# Fitting a nanobody to ribosomal protein uL22

A glutamate on a helix of uL22, a protein of the bacterial large ribosomal subunit, offers its charged side chain to the CDR2 loop of a designed nanobody. The steps below vary the nanobody around this residue and across the neighbouring surface.

Target sequence: MIVVKNNSVSKSARKVRQVSDLIRRKKVEEALRILRFNDKKEISIMLTKLLNSGLQIASDSEKYDLDNLIVETIEVNEGPTLKRIQPRAQGRAFRIRKRTSYVTVALKEA

Starting nanobody: DVQLVESGGGLVQPGGSLRLSCAASESLVRIHSMAWYRQGPGEQRELVAVILTLGNPLYADSVKGRFTISRDNAKNMVYLLMSNLRPEDTAVYYCNRSRRGPWGQGTQVTVSS

The predicted pose of the binder on its target:
């Protein structure tokens, strides 16, 4: 089993799950195809890079049939919420919240 | 039976280019991921590049940006375009599907000044 992680995702877990749910349990090559044509491009590019990292690990190990790798699990957990203060005209400050996510993908040979 | 014939190797100066070709049986290229491997003198065989059945490429770090793998399913061919060649790229290059033997004779690439 191959595990890859991205703990620096600048999207909410809810938004990431909208895309990750489409590729869970798919063959990796099918998942890459789904991501290529998905409308949520930033999340799709991030997930594509994560899958490609997993494929690279599998390929380098020479232990896996790449044609039969599946996305066994995708875990999307809330990361820290970054709180920023942005100055505005009239001396008032506004609070900005930036949600983040931790994404973990496990690949398995079917 | 699976038949794989590598060609296109040769002697080239550093910075030069070569295109390797792999002729495969009719059913192999269309339905399997295909890969190029290489084995240098006294070294173990290492993976160079993979092309998945839908055309997505993967590369070893040592060749990223210099090598391009491609396939032509109509001709049952896999190619490796090698650019900006270095002496450490000297090896016998083999085409195969991922994780599978048997291996062909390969094609020798020699990069020397």
């Amino acid at each position: 089993m191959i595990v890859v992680k991205n703990n620096s995702v600048s999207k909410s877990a809810r938004k990431v799950r909208q895309v990750s749910d489409l590729i869970r349990r798919k063959k990796v090559e099918e998942a890459l195809r789904i991501l290529r044509f998905n409308d949520k491009k930033e999340i799709s590019i991030m997930l594509t890079k994560l899958l490609n990292s997993g494929l690279q690990i599998a390929s380098d190990s020479e232990k896996y049939d790449l044609d039969n790798l599946i996305v066994e699990t995708i875990e999307v957990n809330e990361g820290p919420t970054l709180k920023r203060i942005q100055p505005r005209a009239q001396g008032r400050a506004f609070r900005i919240r930036k949600r983040t996510s931790y994404v973990t993908v496990a690949l398995k040979e079917a | 039976d699976v038949q794989l014939v590598e060609s296109g190797g040769g002697l080239v100066q550093p910075g030069g280019s070569l295109r390797l070709s792999c002729a495969a049986s009719e059913s192999l290229v269309r339905i399997h991921s295909m890969a190029w491997y290489r084995q240098g003198p006294g070294e173990q065989r290492e993976l160079v590049a993979v092309i998945l059945t839908l055309g997505n490429p993967l590369y070893a770090d040592s060749v990223k940006g210099r090598f391009t793998i491609s396939r032509d399913n109509a001709k049952n061919m896999v190619y490796l375009l090698m650019s900006n060649l270095r002496p450490e790229d000297t090896a016998v290059y083999y085409c195969n599907r991922s994780r599978r033997g048997p291996w062909g004779q390969g094609t020798q690439v020699t990069v020397s000044s």

Nothing here comes from an assay; structures and effects on binding are all computed predictions.

At the start, the binder's CDR2 meets that glutamate, target E29, along with target L55 and L66. CDR1 hydrogen-bonds to target D67, and CDR3 rests against target E62. Residues belong to the binder unless marked as the target's, and numbering is sequential along each chain rather than by an antibody scheme. Each step mutates the baseline, the best design so far, and is compared with it. Mutations carry forward only when a new baseline is declared.

## CDR1, CDR2 and the acidic residues facing them

Step 1. T53 hydrogen-bonds to target E29 through both backbone and side chain. The claim is that T53->S would impair recognition of the target. True?

Prediction: Not true; modelled recognition stays about the same, and the baseline is unchanged. Serine makes the same bonds, which suggests that threonine's methyl group adds little here.

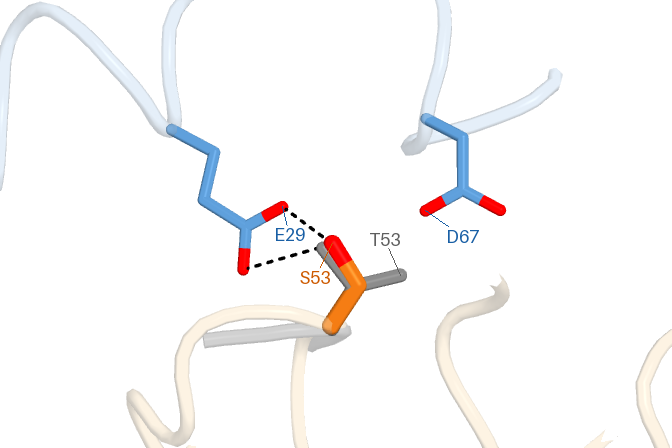
T53->S beside target E29 and D67, with the old side chain gray, the new one orange and target residues blue. Only one of the repeated predictions is pictured each time, with dashes for its possible hydrogen bonds; a bond that most other predictions lack is treated as absent in the text.

Step 2. T53 and the backbone of L54 bond to target E29, L54 lies against target E29 and R33, and N56 grazes target L32 and R36. Is complex formation favoured or disfavoured by T53->S/L54->G/N56->Y?

Prediction: Favoured in the model, and all three mutations enter a new baseline. S53 switches its bonds to target D67, while the backbones of G54, G55 and Y56 bond to target E29. Y56 also settles against target E29, L32 and N52 and hydrogen-bonds to the last, although V50 loses its packing with target L66. Glycine may let the loop curl around the carboxylate while tyrosine covers the adjacent surface, but their contributions cannot be separated.

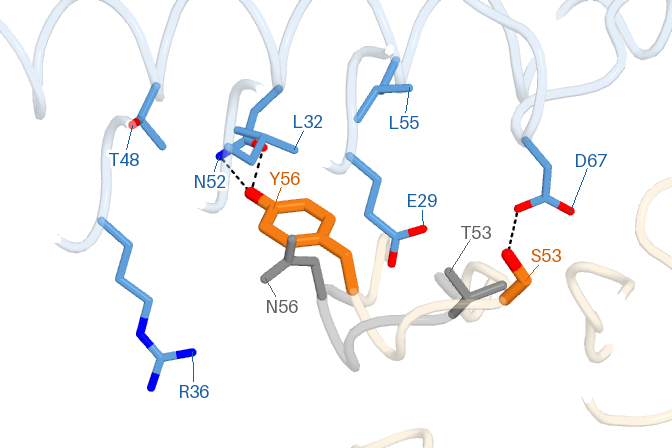
N56->Y and T53->S with target residues including E29, L32, N52 and D67.

Step 3. I31 brushes target D67, S33 bonds to it through backbone and side chain, and the G55 backbone bonds to target E29. Is binding preserved in the I31->F/S33->G/G55->Q variant?

Prediction: No, computed binding is reduced. F31 remains peripheral, G33 keeps only the backbone bond, and Q55 hardly reaches target E29. The lost hydrogen bonds probably outweigh renewed packing of V50 with target L66 and a salt bridge from R100 to target E109.

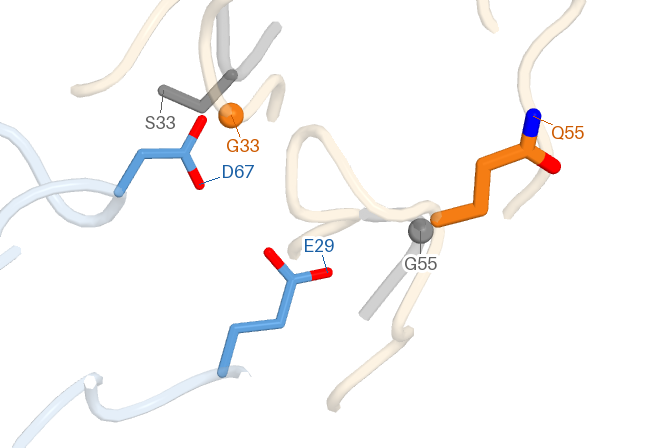
S33->G and G55->Q with target E29 and D67.

Step 4. S53 holds target D67 with its backbone and hydroxyl. Is S53->E a favourable change for binding?

Prediction: No, it is expected to be strongly unfavourable. E53 lands near the like charge of target E30, and the nanobody shifts. Y56 loses its backbone bond to target E29 and both its bond and packing with target N52. Repulsion from this acidic patch plausibly dislodges the loop.

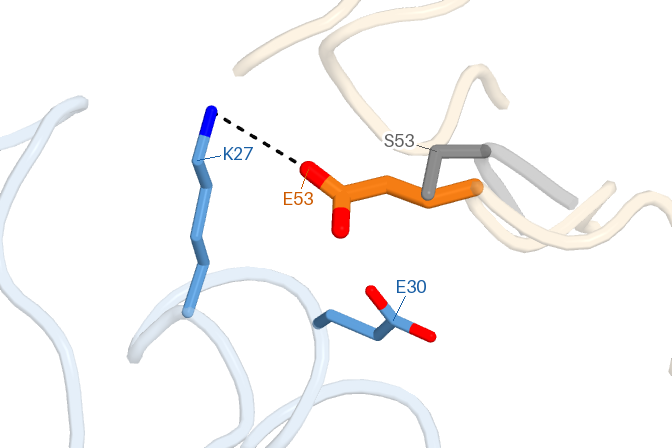
S53->E near target K27 and E30, with the old binder laid onto the new pose.

## CDR3 and its CDR2 neighbours at the interface

Step 5. The G55 backbone bonds to target E29, Y59 skims target Q56, and R100 forms a salt bridge with target E62. The claim is that G55->R/Y59->L/R100->H would impair recognition. True?

Prediction: True, modelled recognition is impaired. R55 keeps the backbone bond, L59 still skims target Q56, and L58 gains packing there, but H100 finds no lasting partner. Losing the salt bridge, glycine's flexibility or both may account for the decline.

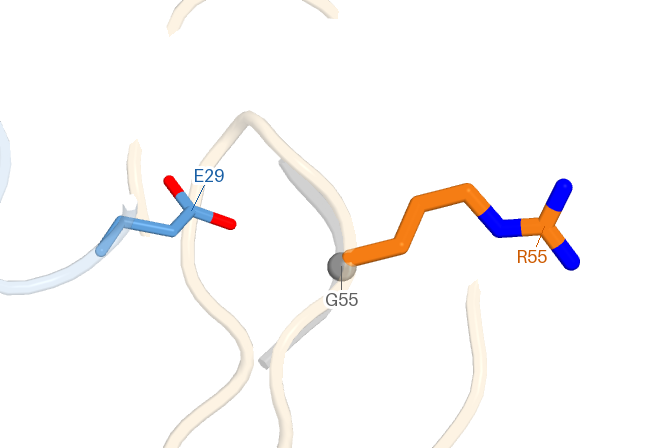
G55->R beside target E29.

Step 6. S98, in CDR3, has no consistent contact with the target. Is complex formation favoured or disfavoured by S98->V?

Prediction: Favoured in the model, and V98 joins a new baseline. Valine sits against target L66, which L52 also touches. Replacing a small polar group with a branched hydrocarbon likely buries more of that leucine.

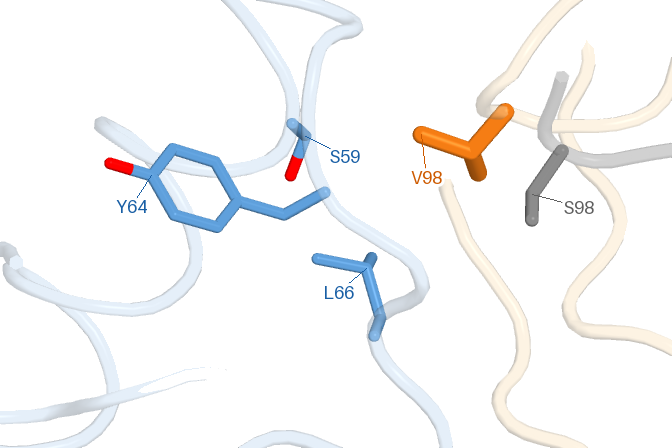
S98->V with target S59, Y64 and L66.

## CDR2 along the target's helices

Step 7. H32 lightly touches target D67, P57 has no regular partner, and L58 rests on target L55. Is binding preserved in the H32->Y/P57->T/L58->T variant?

Prediction: No, computed binding falls. Y32 and T57 change no direct contacts, while T58 leaves target L55 and only grazes target N52 and Q56. In the framework, Y37 gains a bond to the backbone of target S59, R45 a salt bridge with target E62, and L47 packing with target Q56. The lost leucine contact may outweigh these gains.

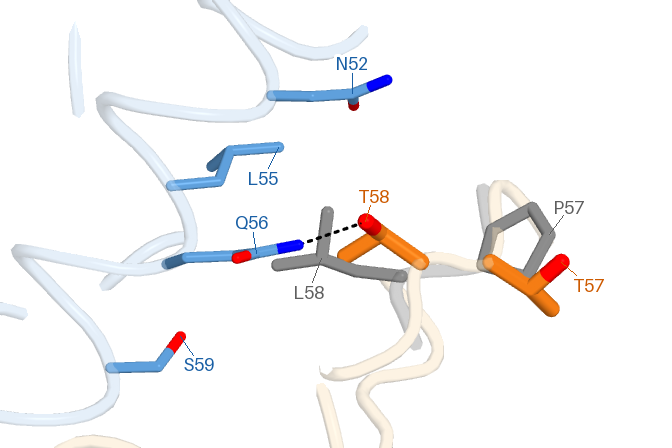
L58->T and P57->T with target N52, L55, Q56 and S59.

Step 8. G55 and Y56 make backbone bonds to target E29, and the tyrosine covers target E29, L32 and N52, bonding to the last. Is G55->H/Y56->M a favourable change?

Prediction: No, it is expected to be highly unfavourable. The nanobody can no longer be placed reliably, so there are no new contacts to interpret. Removing both a flexible glycine and an aromatic ring may undo the loop's fit.

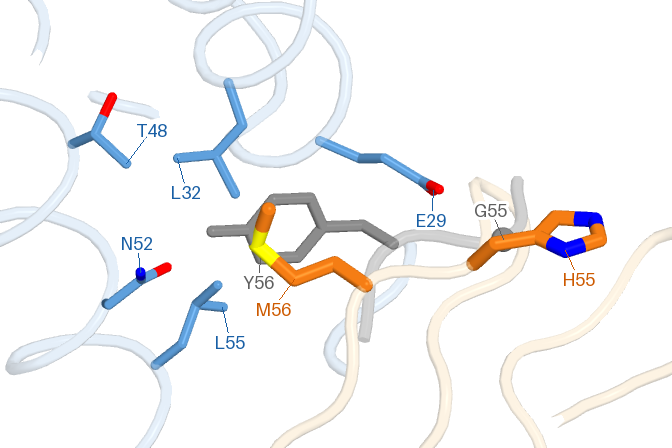
Y56->M and G55->H with target residues including E29, L32 and N52.

Step 9. V50 skirts target S59 and L66, and L58 rests on target L55. R99 lies along target K63, Y64 and D65 and forms a salt bridge with target E109. The claim is that V50->M/L58->I/R99->G would impair recognition. True?

Prediction: True, modelled recognition suffers. M50 meets target L66, I58 meets target N52 and L55, and G54 gains a backbone bond to target R33. However, G99 merely brushes target S59 and E62, and Y56 lets go of target N52. Losing arginine's reach and charge is a likely cost, though it is not isolated.

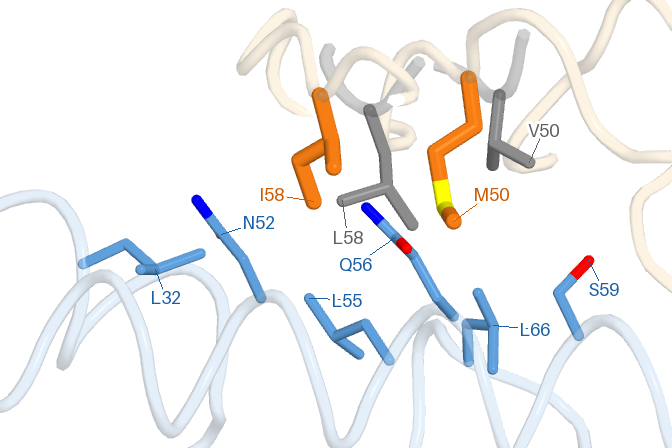
L58->I and V50->M with target residues including N52, L55 and L66.

Step 10. L52 lies against target E29 and L66, Y56 engages target E29, L32 and N52, and R100 pairs with target E62. Is complex formation favoured or disfavoured by L52->I/Y56->S/R100->I?

Prediction: Strongly disfavoured in the model, which finds no dependable arrangement of the complex. Altered branching, a missing ring and a missing charge could each contribute.

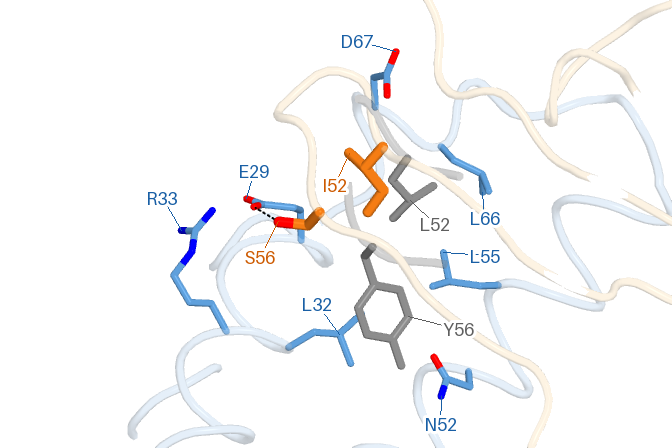
Y56->S and L52->I with target residues including E29, L32, N52 and L66.

Step 11. S53 bonds to target D67, while Y56 bonds to target E29 and N52 and leans on target L32. Is binding preserved in the S53->P/Y56->M variant?

Prediction: No, computed binding is greatly reduced, and the bound geometry is uncertain. Proline has neither a backbone NH nor a hydroxyl to offer an aspartate, and methionine lacks tyrosine's ring and hydroxyl, so either mutation could be responsible.

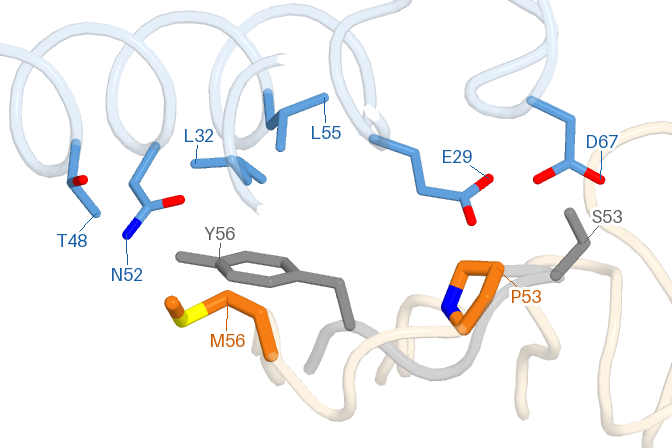
Y56->M and S53->P with target residues including E29, N52 and D67.

Step 12. L58 makes a nonpolar contact with target L55. Is L58->T, on its own, a favourable change?

Prediction: No, it is expected to be unfavourable. T58 still rests on target L55, so the contacts alone do not explain the loss. A shorter, more polar side chain may cover that leucine less well, which would also fit step 7.

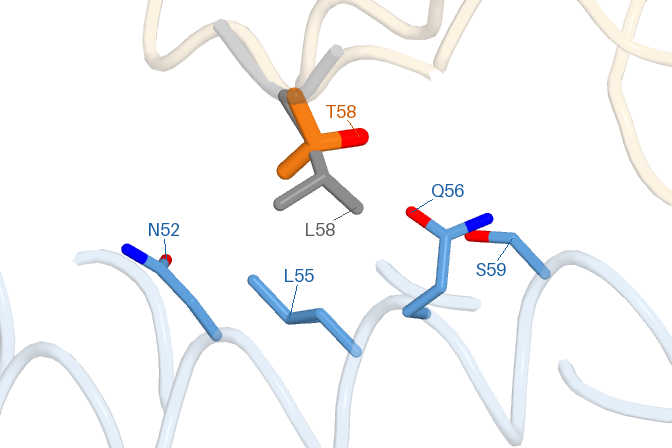
L58->T with target N52, L55, Q56 and S59.

Step 13. L58 and V98 sit against target L55 and L66, respectively. The claim is that L58->F/V98->G would impair recognition. True?

Prediction: True, modelled recognition is impaired. F58 spans target L55 and Q56, but G98 has no stable contact and Y56 loses its packing with target N52. Step 6 suggests that removing valine is costly; the bulkier phenylalanine may also nudge Y56.

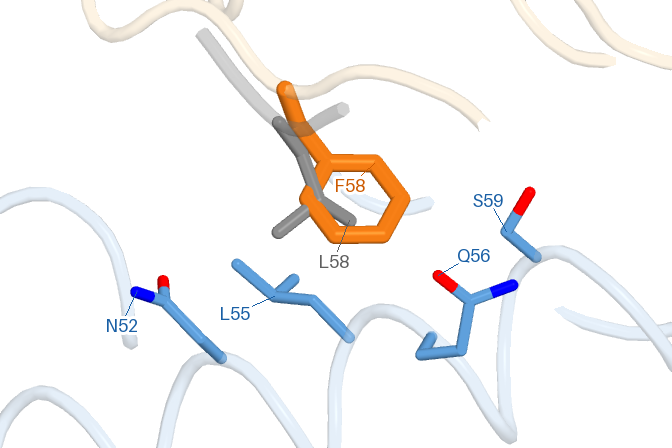
L58->F with target N52, L55, Q56 and S59.

## The CDR2 turn and the edge of CDR1

Step 14. G55 bonds to target E29 through its backbone. Is complex formation favoured or disfavoured by G55->F?

Prediction: Disfavoured in the model. The bond survives, and R99 even gains one to the backbone of target K63, so the contacts give no explanation. The turn may need a backbone shape that glycine adopts most easily, consistent with the poorer variants carrying glutamine, arginine or histidine here.

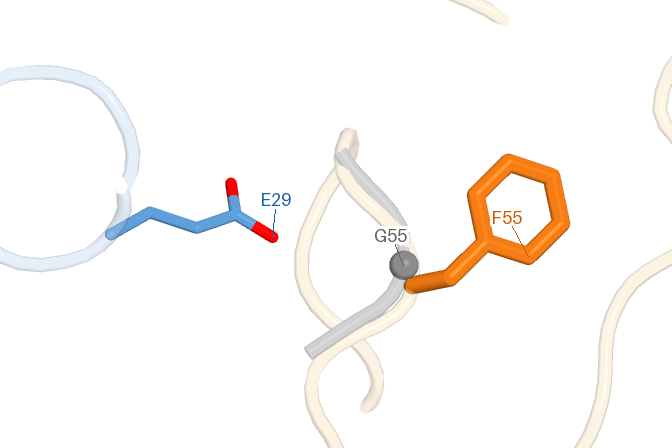
G55->F beside target E29.

Step 15. I31 only brushes target D67, and P57 makes no persistent contact. Is binding preserved in the I31->K/P57->T variant?

Prediction: Computed binding is preserved and improved, and both mutations enter a new baseline. Neither residue gains a direct contact. Instead, Y37 bonds to the backbone of target S59 and R45 forms a salt bridge with target E62. Both contacts also appear in step 7, which shares P57->T, hinting that removing proline lets the framework settle closer. Lysine may also suit the acidic surroundings, and neither mutation is tested alone.

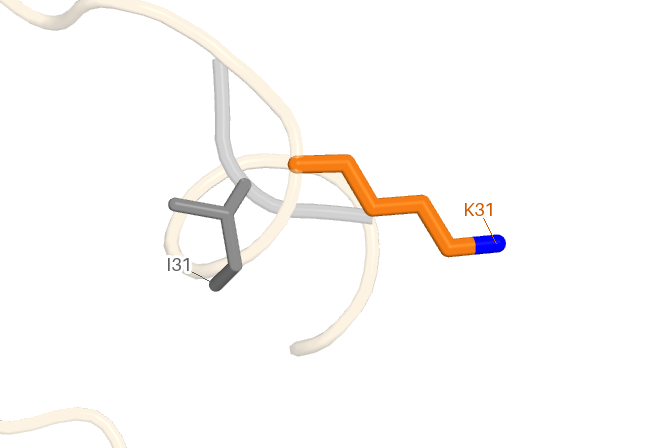
I31->K, with no target residue close enough to be drawn.

## CDR2 side chains and the target's leucines

Step 16. L58 now lies across target N52, L55 and Q56. Is L58->R a favourable change?

Prediction: No, it is expected to be very unfavourable. R58 keeps that packing and adds hydrogen bonds to target N52 and Q56, but the Y37 bond to target S59 and the R45 bridge to target E62 disappear. The new bonds probably cannot repay those losses and the cost of placing a charge beside a leucine.

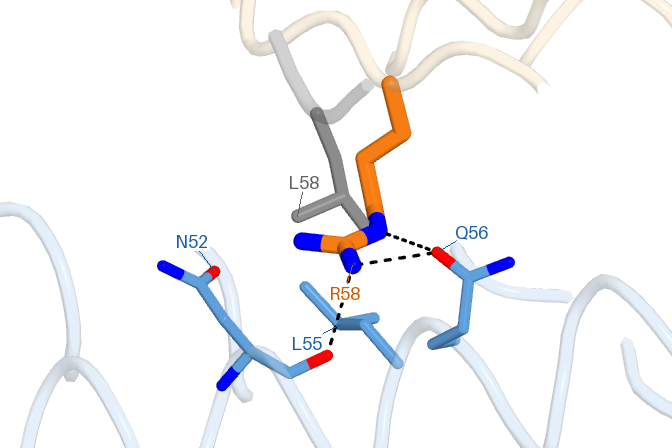
L58->R with target N52, L55 and Q56.

Step 17. Y56 covers target E29, L32 and N52 and bonds to the two polar residues, while Y59 skims target Q56. The claim is that Y56->L/Y59->R would impair recognition. True?

Prediction: True, modelled recognition is severely impaired. L56 retains only the packing with target L32, R59 stays marginal, and the Y37 bond and R45 bridge are lost. The contacts point to tyrosine's removal as the likelier cause, although an effect of R59 cannot be excluded.

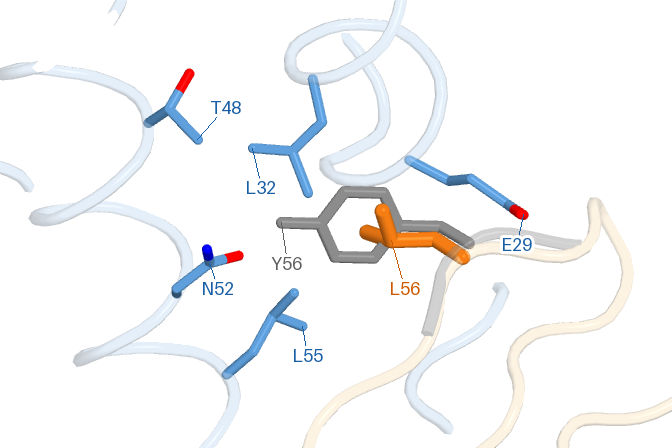
Y56->L with target residues including E29, L32 and N52.

Step 18. L52 touches both target E29 and target L66. Is complex formation favoured or disfavoured by L52->A?

Prediction: Heavily disfavoured in the model, with no trustworthy placement of the nanobody. Trimming leucine to a methyl group probably leaves a gap and removes support for the hydrogen-bonding turn that follows it.

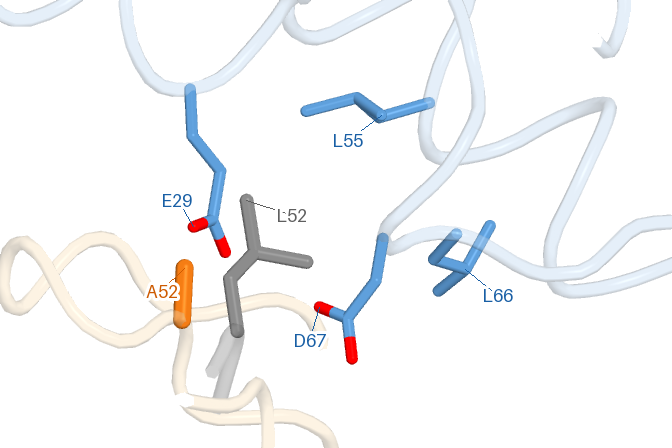
L52->A with target E29, L55, L66 and D67.

Step 19. S53 bonds to target D67, and Y56 bonds to target E29 and N52 while covering them and target L32. Is binding preserved in the S53->G/Y56->F variant?

Prediction: No, computed binding is reduced. G53 only grazes target E29 and D67. F56 lies against target E29, L32, R33 and R36 without tyrosine's hydrogen bonds. Y37 also loses its bond to target S59, and R99 its packing with target D65. Either missing hydroxyl may matter, while the retained ring may explain why the drop is smaller than in variants with methionine, serine or leucine at position 56.

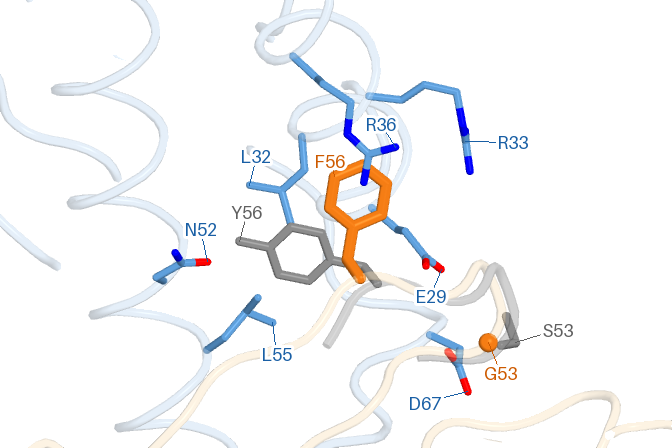
Y56->F and S53->G with target residues including E29, L32, R33, R36 and D67.

## The whole interface

The best design is the baseline from step 15, carrying I31->K/T53->S/L54->G/N56->Y/P57->T/S98->V. It is predicted to bind far better than the starting nanobody, with moderate confidence in the modelled interface.

Final nanobody: DVQLVESGGGLVQPGGSLRLSCAASESLVRKHSMAWYRQGPGEQRELVAVILSGGYTLYADSVKGRFTISRDNAKNMVYLLMSNLRPEDTAVYYCNRVRRGPWGQGTQVTVSS

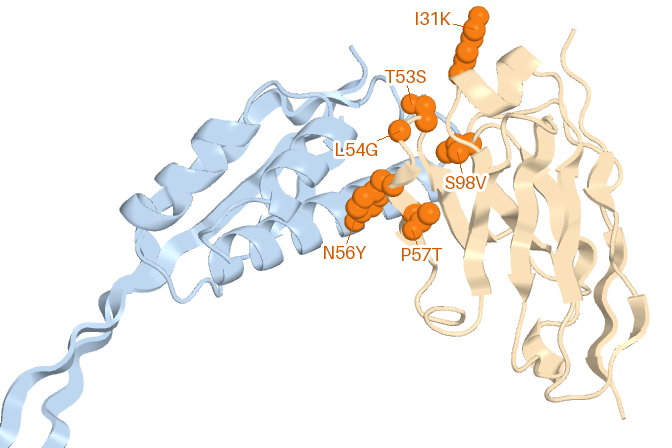
The final complex, with the target pale blue, the binder pale orange and side chains that differ from the start as orange spheres.

The predictions favour a binder that presents hydrogen-bond donors to the target's acidic residues. Serines at 33 and 53 serve target D67, while the backbone of positions 54 to 56 cradles target E29. The preferred turn has glycines at 54 and 55, followed by a tyrosine whose ring covers target L32 and whose hydroxyl can reach target N52.

Around these bonds, the predictions favour aliphatic side chains: L52 and V98 against target L66, and L58 against target L55. Arginines at 45 and 99 pair with target E62 and E109, with Y37, L47 and W103 adding framework contacts around target S59 and E62. K31 and T57 help as a pair, apparently indirectly.

The changes to avoid, on these predictions, are an acidic residue at 53, a much smaller one at 52, a bulky one at 55, loss of the tyrosine at 56, and a polar or charged residue at 58. Added contacts tend not to pay when they disturb the CDR2 turn or the framework's hold on the target.